# Designing a helical minibinder against a DUF503 protein

The target is a DUF503 domain-containing protein from Myxococcia, possibly one domain of it. The site spans a face of its beta strands, nearby loops and the edge of a helix.

Target sequence: MIVGVLRVSLLCPEGDSLKGKRKIVQKIKERVRSKFNASVAEVGDNELWQRITLGISVVGNESPFVNSQLDRILDFIDQLYLARILDHAIELIPFGDGFDDDLGDPEW

The starting binder has 86 residues and meets the site with two helices: DDDEEEEIEQQKQQVDTMFDIVSAFKRRVKRRLARDGDDEEARRQLRILNFLQALLNNAYDELDELEEELEEEERRRRRRRRRRRR

This is the structural model for those sequences.
């Protein structure tokens, strides 16, 4: 089992101050949740009203699949044209040898 | 809308499942660090798992707030209809 995490920083247009930012963030989160089997939320300290950091996670059995899903989510966000991507990071965590090393599963 | 509330509940269940996965991962990574404090891969994984746990906390809270907002709006619409009939 592989857990994939995508962190993406976005710049929202300043022309629509407080109201526009809230709408943009909610729309992005809603569309990602509706299109992908992923968990999505705002993360970090958003001191600037025009800057948003989103965290996104997916689970899968194989690293190529999880990477592909996160890449597709990133492209999807970019093609919404609601905010500008400033930065992103993808990290994968393999959970490959079971649950608990102290109890140890037989390899059979 | 009832469909929206069901969708939110399903997403909250997904977040709960991810909480269980993250918790199991963190216990394992913490054991690795207890055995070898210089395990840089385990340290990287713990940092990522802490970020993921904060993400999941925020996701659950945001879904819970949205659910409450939908219920509140429904109550207000019903009250306005009753007041107009009086």
């Amino acid at each position: 089992m592989i857990v994939g995490v995508l962190r993406v920083s976005l710049l929202c247009p300043e022309g629509d101050s407080l109201k526009g930012k809230r709408k943009i963030v909610q729309k992005i989160k809603e569309r990602v949740r509706s299109k992908f089997n992923a968990s999505v939320a705002e993360v970090g300290d958003n001191e600037l009203w025009q800057r948003i950091t989103l965290g996104i996670s997916v689970v899968g059995n194989e690293s190529p699949f999880v990477n592909s899903q996160l890449d597709r989510i990133l492209d999807f966000i970019d093609q919404l044209y609601l905010a500008r991507i400033l930065d992103h990071a993808i990290e994968l965590i393999p959970f490959g040898d079971g649950f608990d090393d102290d109890l140890g599963d037989p390899e059979w | 809308d009832d469909d929206e509330e069901e969708e939110i509940e399903q997403q909250k269940q997904q977040v709960d499942t991810m909480f269980d996965i993250v918790s199991a991962f963190k216990r394992r990574v913490k054991r690795r660090l207890a055995r070898d404090g210089d395990d840089e891969e385990a340290r990287r994984q713990l940092r990522i798992l802490n970020f993921l746990q904060a993400l999941l906390n925020n996701a659950y809270d945001e879904l819970d707030e949205l659910e409450e907002e939908l219920e509140e709006e429904e109550r207000r619409r019903r009250r306005r209809r009753r007041r107009r009939r009086r």

All structures and binding outcomes here come from a model, not from experiments. Each candidate is compared with the baseline, the best design so far. Replaced residues are always the binder's, and the partners they touch are the target's.

## Candidate 1

What does Q11D+A54E+E62Q do, given that Gln11 rests against target Arg33, Ala54 has no steady partner, and Glu62 forms salt bridges with Lys29 and Arg33?

The predicted effect is strongly negative, with no reliable binding pose. Neutralizing Glu62 beside two positive side chains may be responsible, though the replacements are not tested separately.

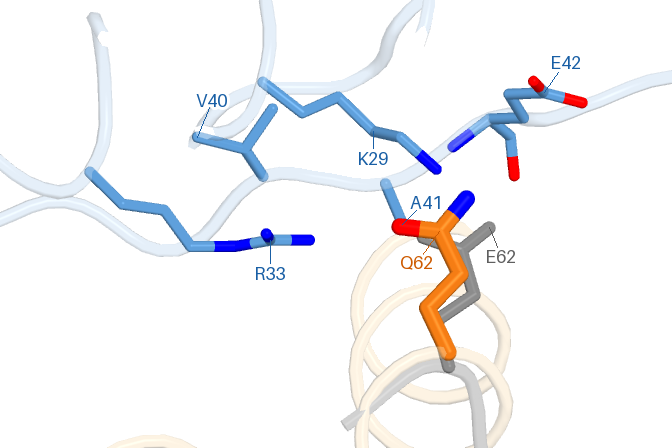
E62Q overlaid on the baseline pose near target Lys29, Arg33 and Glu42, with the old side chain gray, the new one orange and target residues blue. In every panel, a dashed line is a polar contact in that particular model; the discussion ignores those that don't recur across predictions.

## Candidate 2

Phe25 lies against target Ile93, Pro94 and Phe95, Arg31 pairs with Asp100 and Asp102, and Leu52 touches Val5. How does F25Y+R31Q+L52F fare?

A large loss is predicted, and the model cannot place the binder confidently. Extra bulk at 25 or 52 could crowd the hydrophobic patch.

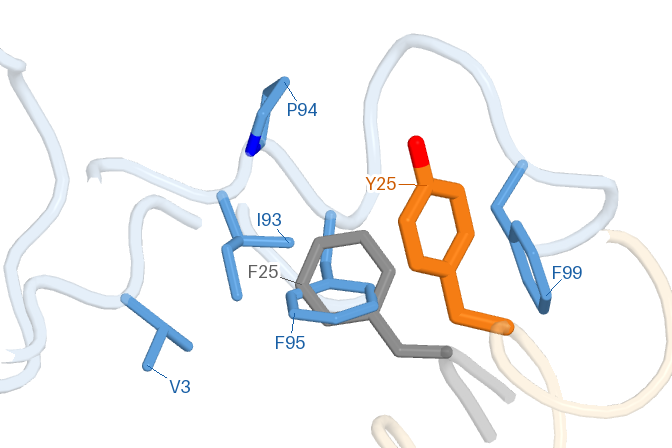
F25Y near target Ile93, Pro94 and Phe95.

## Candidate 3

F25L+R31H+R35K alters the same Phe25 and Arg31 contacts, plus Arg35, which grazes target Asp102. What follows?

Predicted binding is about unchanged. Leu25 retains only Phe95 and His31 makes no salt bridges, so the lost contacts seem dispensable.

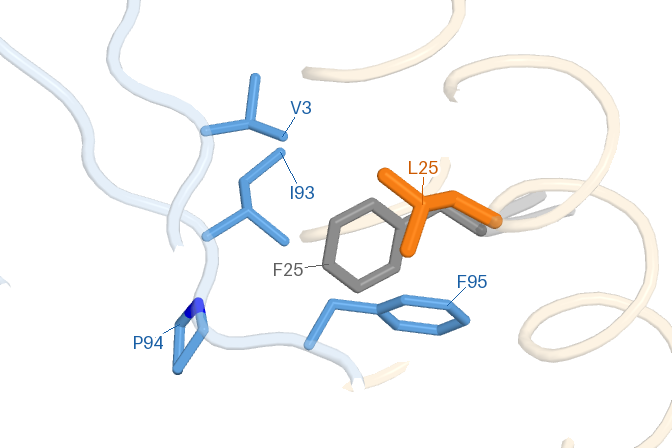
F25L near target Ile93, Pro94 and Phe95.

## Candidate 4

Met18 in the first helix touches target Val3 and Val59. In the second, Ile48 touches Glu91 and Ile93, and Ala54 is free. What does M18Q+I48V+A54E bring?

It brings a predicted gain and becomes the baseline. Gln18 hydrogen bonds to target Ser39 and Ser57 while still touching Val59. Val48 keeps both partners, and Glu54 reaches Val43 and the Gly44 backbone. An amide plausibly suits the serine hydroxyls better than methionine, although credit cannot be divided.

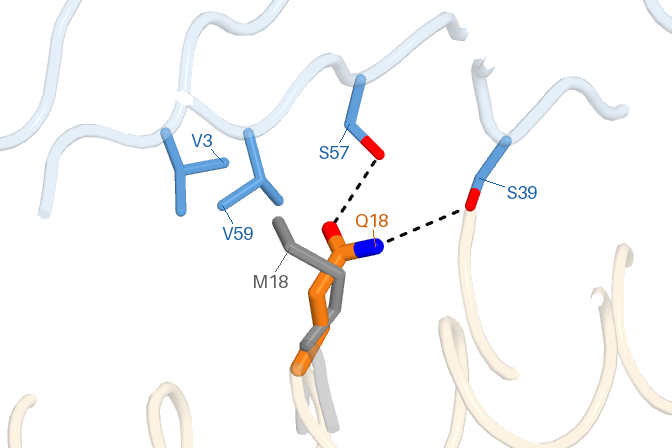
M18Q near target Val3, Ser39, Ser57 and Val59.

## Candidate 5

Gln18 bonds to the target serines, Arg28 brushes Gly98, and Arg44 forms a salt bridge with Glu91. What about Q18Y+R28E+R44E?

The binder is far less likely to bind, by the model, and has no dependable pose. Tyrosine may not fit between the serines, and Glu44 would face a like charge.

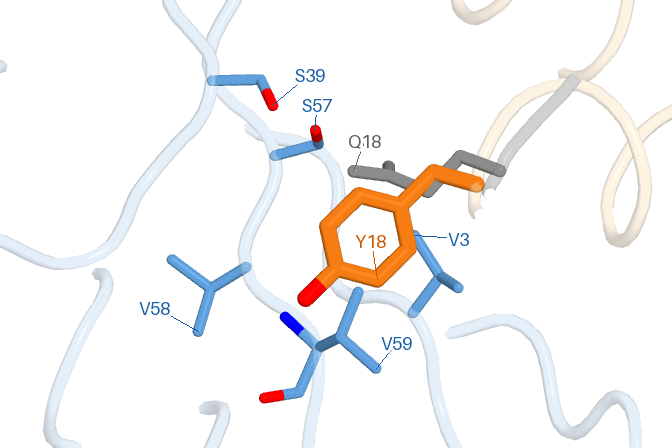
Q18Y overlaid on the baseline pose near target Ser39, Ser57 and Val59.

## Candidate 6

How does Q14L+L49K+L55Y fare, when Gln14 bonds to target Asn37, Leu49 touches Ile93 and Phe95, and Leu55 lies over Ser39, Gly55 and Ile56?

It is expected to hurt badly, and no trustworthy complex emerges. Lysine brings charge to a hydrophobic patch, and tyrosine may be too large so close to the strands.

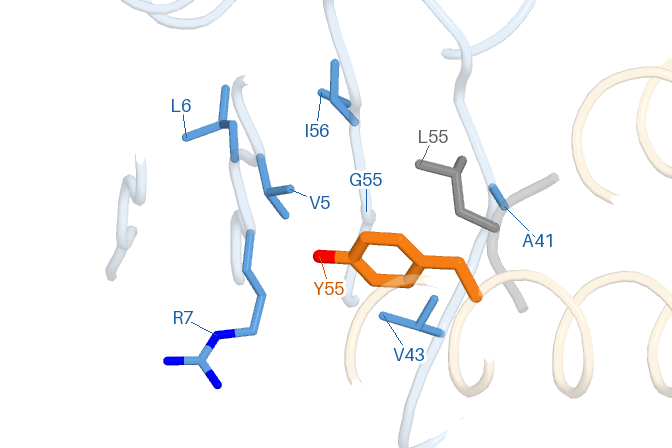
L55Y near target Val43, Gly55 and Ile56.

## Candidate 7

Gln18 holds its serine bonds, Phe51 covers target Val5, Arg7, Val43 and Gly55, and Glu62 pairs with Lys29 and Arg33. What does Q18L+F51Q+E62W do?

The model predicts a large loss and cannot settle on a pose. Hydrogen bonding, aromatic packing and charge pairing are removed together, so any could matter.

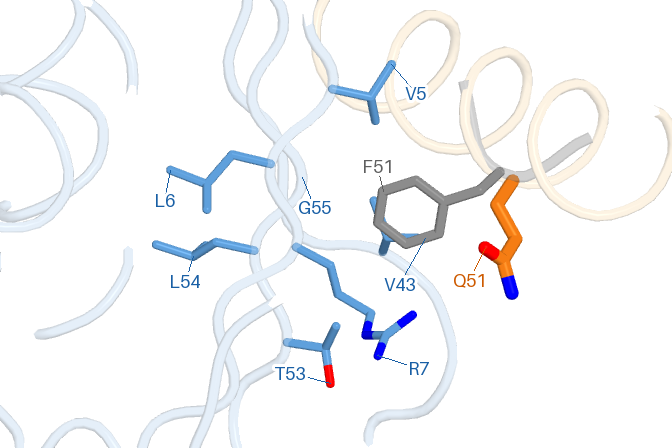
F51Q overlaid on the baseline pose near target Val5, Arg7 and Val43.

## Candidate 8

R35I+F51L+L66I changes that same Phe51, along with Arg35, which now lacks a partner, and Leu66, which skims target Arg33. What is the result?

The predicted effect is negative. Leu51 keeps Val5, Arg7 and Val43 but loses Gly55, while the other positions remain peripheral. A broad ring probably fills this surface better.

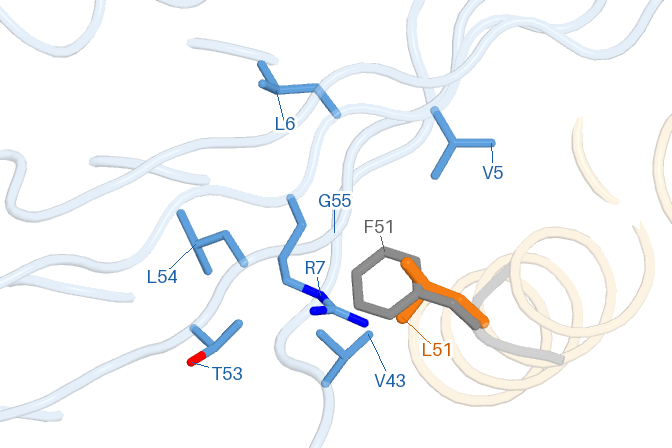
F51L near target Val5, Arg7, Val43 and Gly55.

## Candidate 9

Arg44 pairs with target Glu91, Leu56 grazes Ser39 and Ser57, and Leu66 skims Arg33. How does R44Y+L56K+L66F compare?

A steep loss is predicted, with the binder's placement uncertain. Removing the Glu91 salt bridge is one possible cause, and putting a charge at 56 is another.

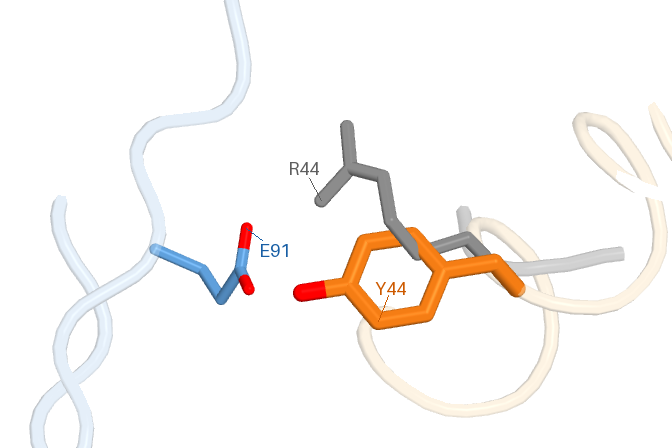
R44Y overlaid on the baseline pose near target Glu91.

## Candidate 10

What comes of Q11D+L52V+Q53L, where Gln11 only brushes target Arg33, Leu52 touches Val3 and Val5, and Gln53 has no steady partner?

It is expected to help and is carried forward. Asp11 forms a salt bridge with Arg33, Val52 keeps Val5, and Leu53 stays free. Binder Ile21, Val22 and Phe25 gain target Val59, Val3 and Met1 respectively, while Glu54 loses its contacts. The charge pair may contribute, and the smaller valine may let the helices settle differently. Q11D and A54E now both sit in the baseline, which points toward E62Q as the trouble in candidate 1.

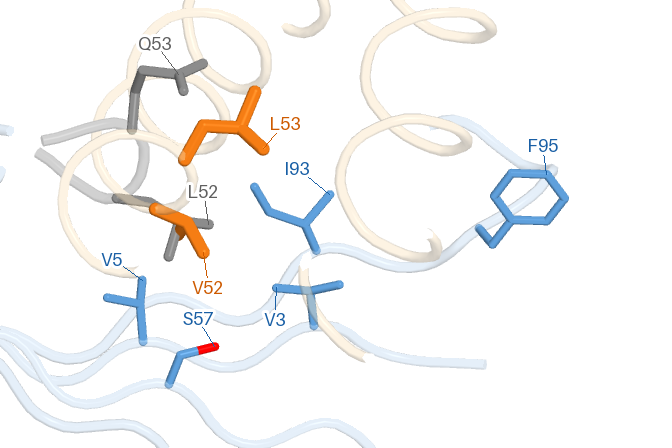
L52V+Q53L near target Val3, Val5 and Ser57.

## Candidate 11

Phe25 now spans target Met1 to Val3 and Ile93 to Phe95, Arg32 is free, and Leu55 touches Val40, Ala41, Gly55 and Ile56. What does F25V+R32E+L55I do?

The predicted effect is neutral. Val25 keeps just Phe95 and Ile55 just Gly55. Both positions appear to tolerate less contact, perhaps offset by binder Val52 reaching Val3 and Glu54 regaining Val43.

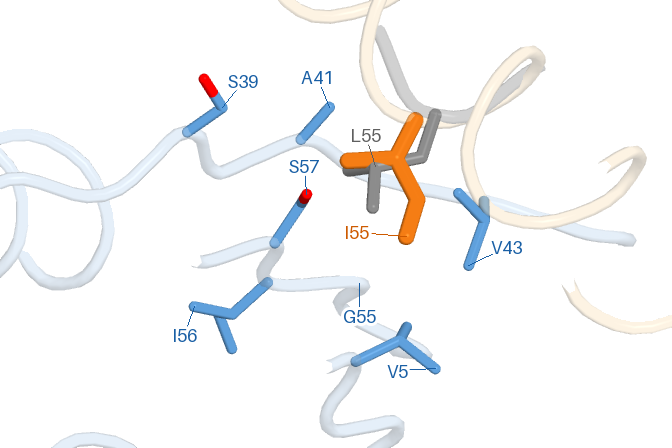
L55I near target Ala41, Gly55 and Ile56.

## Candidate 12

Gln18 bonds to target Ser39 and Ser57, Ile21 touches Val59, and Phe25 covers its broad patch. How does Q18R+I21L+F25I fare?

This candidate is much less likely to bind, by the model. Yet Arg18 bonds to Ser39 and the backbones of Asn37 and Ser57, Leu21 adds Met1, and Ile25 keeps Phe95. The contacts do not explain the drop, though burying arginine's charge could be costly.

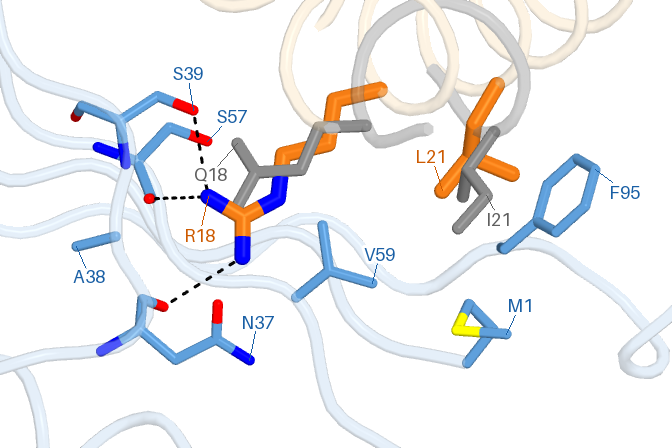
Q18R+I21L near target Met1, Asn37, Ser39, Ser57 and Val59.

## Candidate 13

D11A+F25W+L55F replaces the aspartate paired with target Arg33, the ring beside Phe95 and the leucine over Gly55. What happens?

The predicted loss is large, leaving no convincing pose. A salt bridge is removed and two packed side chains grow, so crowding may compound the missing charge.

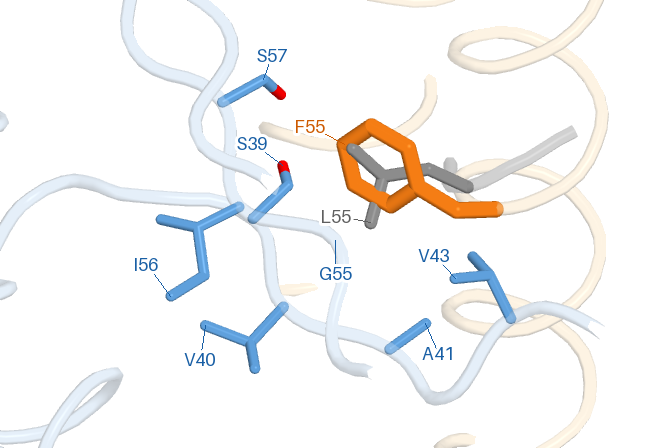
L55F near target Ala41, Gly55 and Ile56.

## Candidate 14

Gln45 touches target Ile93, Val52 touches Val5, and Glu62 pairs with Lys29 and bonds to the Glu42 backbone. What does Q45F+V52M+E62Q bring?

It is expected to hurt severely, and the complex is unresolved. Glutamine would ease repulsion from Glu42 but forfeit the salt bridge. Added bulk at 45 or 52 may also interfere.

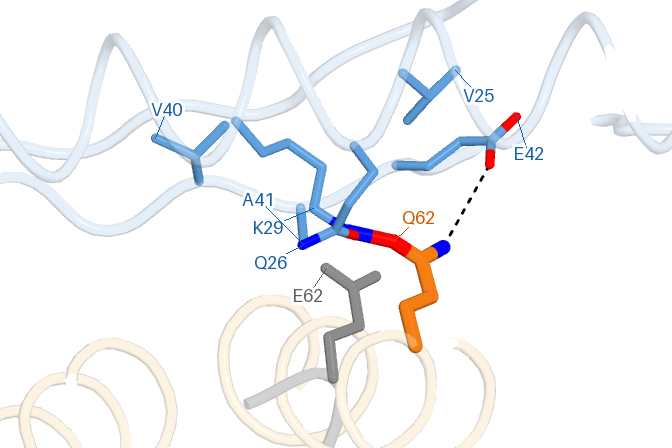
E62Q near target Lys29, Ala41 and Glu42.

## Candidate 15

What about R32H+N58H+L63D, given that Arg32 is free, Asn58 bonds to the backbone of target Glu42, and Leu63 leans on Arg33?

The predicted effect is sharply negative, without a credible pose. Histidine may not reproduce asparagine's hydrogen bond, and aspartate sacrifices both packing and helix propensity.

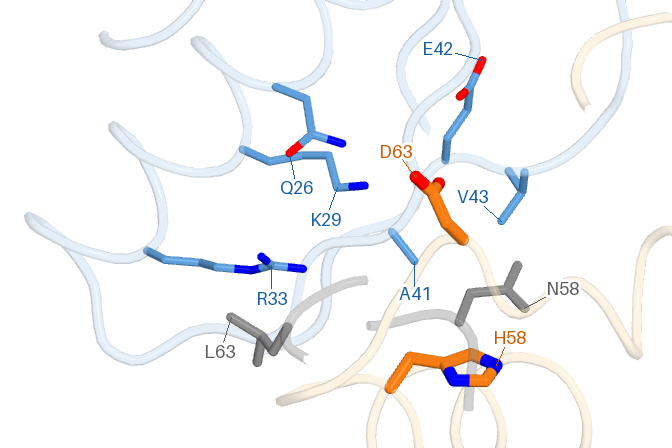
N58H+L63D near target Lys29, Arg33 and Glu42.

## Candidate 16

Gln10 is free, Gln14 touches target Asn37 and bonds to the Ala38 backbone, and Arg28 touches Phe95 and bonds to the Gly96 backbone. How does Q10R+Q14I+R28H compare?

The binder is more likely to bind, by the model, and this becomes the baseline. Arg10 hydrogen bonds to Asn37 and the Arg33 backbone. Ile14 and His28 lose their predecessors' bonds but still touch Asn37 and Phe95 respectively. Arginine's reach may supply a new anchor, though its effect is not isolated.

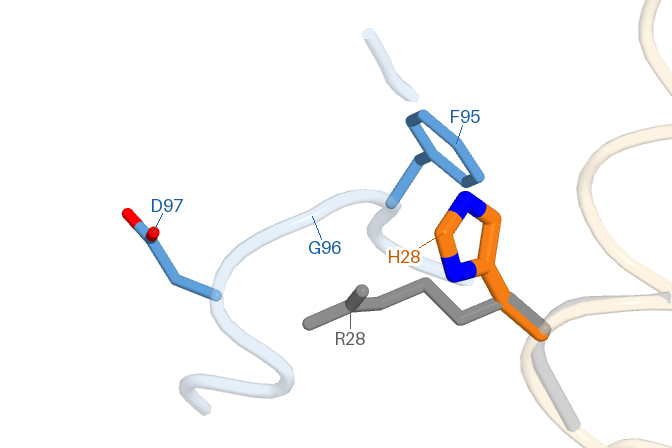
R28H near target Phe95, Gly96 and Asp97.

## Candidate 17

Phe25 covers target Met1, Val3 and Ile93 to Phe95, Val29 is free, and Leu55 lies on Gly55, Ile56 and Ser57. What does F25A+V29A+L55V do?

Predicted binding holds about level. Ala25 keeps Phe95, Val55 keeps Gly55, and binder Arg44 gains a bond to the Leu92 backbone. Smaller side chains again seem acceptable here.

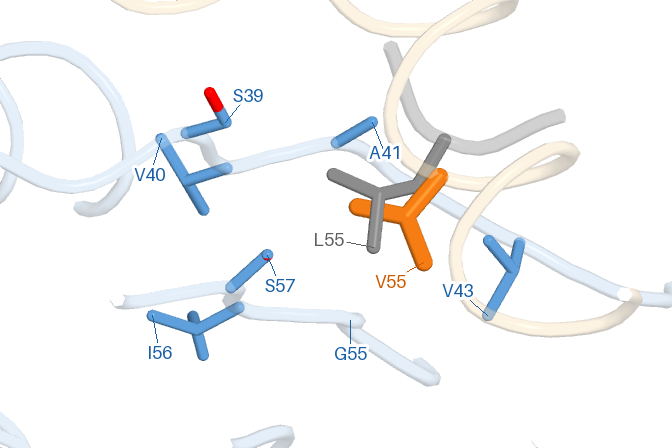
L55V near target Gly55, Ile56 and Ser57.

## Candidate 18

Q18Y+L55M+E62K replaces the glutamine bonded to the target serines, the leucine over Gly55 and the glutamate paired with Lys29. What follows?

A large loss is predicted, with no assured pose. Lys62 would face positive Lys29 and Tyr18 gives up the amide, so methionine's own effect is unclear.

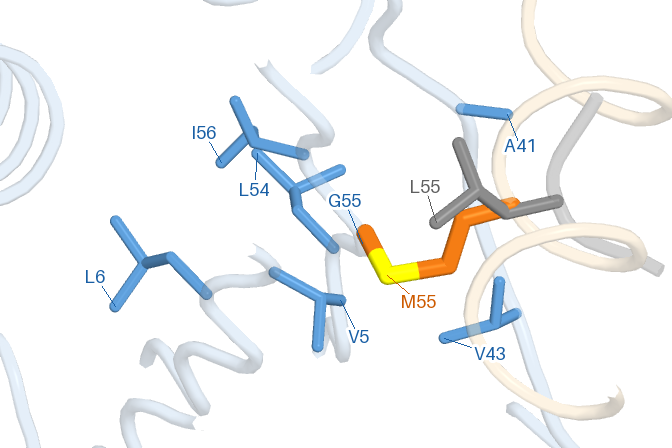
L55M overlaid on the baseline pose near target Val43, Gly55 and Ile56.

## Candidate 19

Val15 grazes target Ser39, Phe25 covers its broad patch, and His28 touches Phe95. How does V15S+F25L+H28F fare?

The predicted effect is negative, even though Ser15 bonds to Ser39 and both Leu25 and Phe28 touch Phe95 and Phe99. The contacts offer no clear explanation. F25L was tolerated in candidate 3, which casts some suspicion on the other replacements.

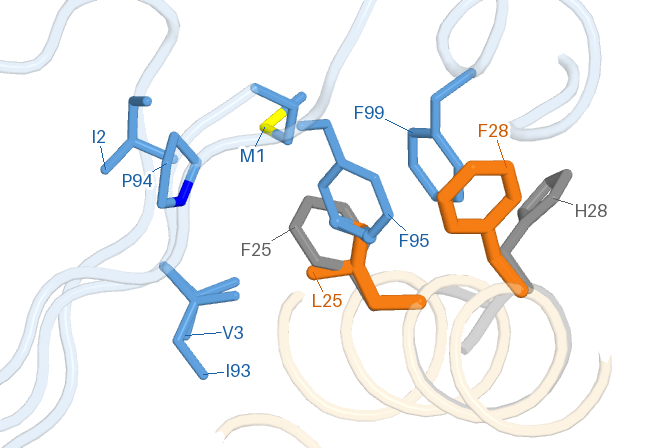
F25L+H28F near target Val3, Phe95 and Phe99.

## What this target wants

The best design is candidate 16, carrying Q10R+Q11D+Q14I+M18Q+R28H+I48V+L52V+Q53L+A54E. It is predicted to be far better than the start, with a confidently modelled interface.

Final sequence: DDDEEEEIERDKQIVDTQFDIVSAFKRHVKRRLARDGDDEEARRQLRVLNFVLELLNNAYDELDELEEELEEEERRRRRRRRRRRR

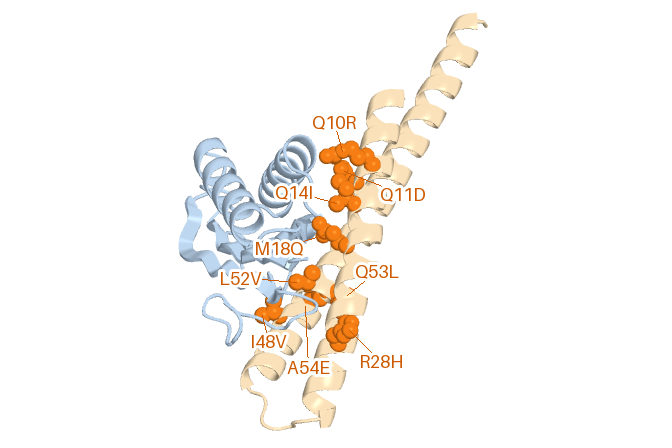
The final complex, with the target pale blue, the binder pale orange and side chains that differ from the start as orange spheres.

The predictions favor a hydrophobic center with modest side chains. Binder Val48 lies on target Ile93, Val52 on Val5, and leucine, isoleucine or valine at 55 over Gly55. Position 51 seems to need phenylalanine's breadth across Val5, Arg7 and Val43. Position 25 can shrink to alanine with little predicted change.

Around this center they favor matched polar partners: binder Gln18 for target Ser39 and Ser57, Arg10 for Asn37, and Asn58 for the Glu42 backbone. Opposite charges complete the rim, with binder Asp11 facing Arg33, Glu62 facing Lys29, and Arg44 facing Glu91.

They disfavor larger rings at 25, aromatics at 55, enlarging 52, and replacing Gln18, Arg44 or Glu62. Every candidate with such a change shows a large predicted loss, though always alongside other replacements.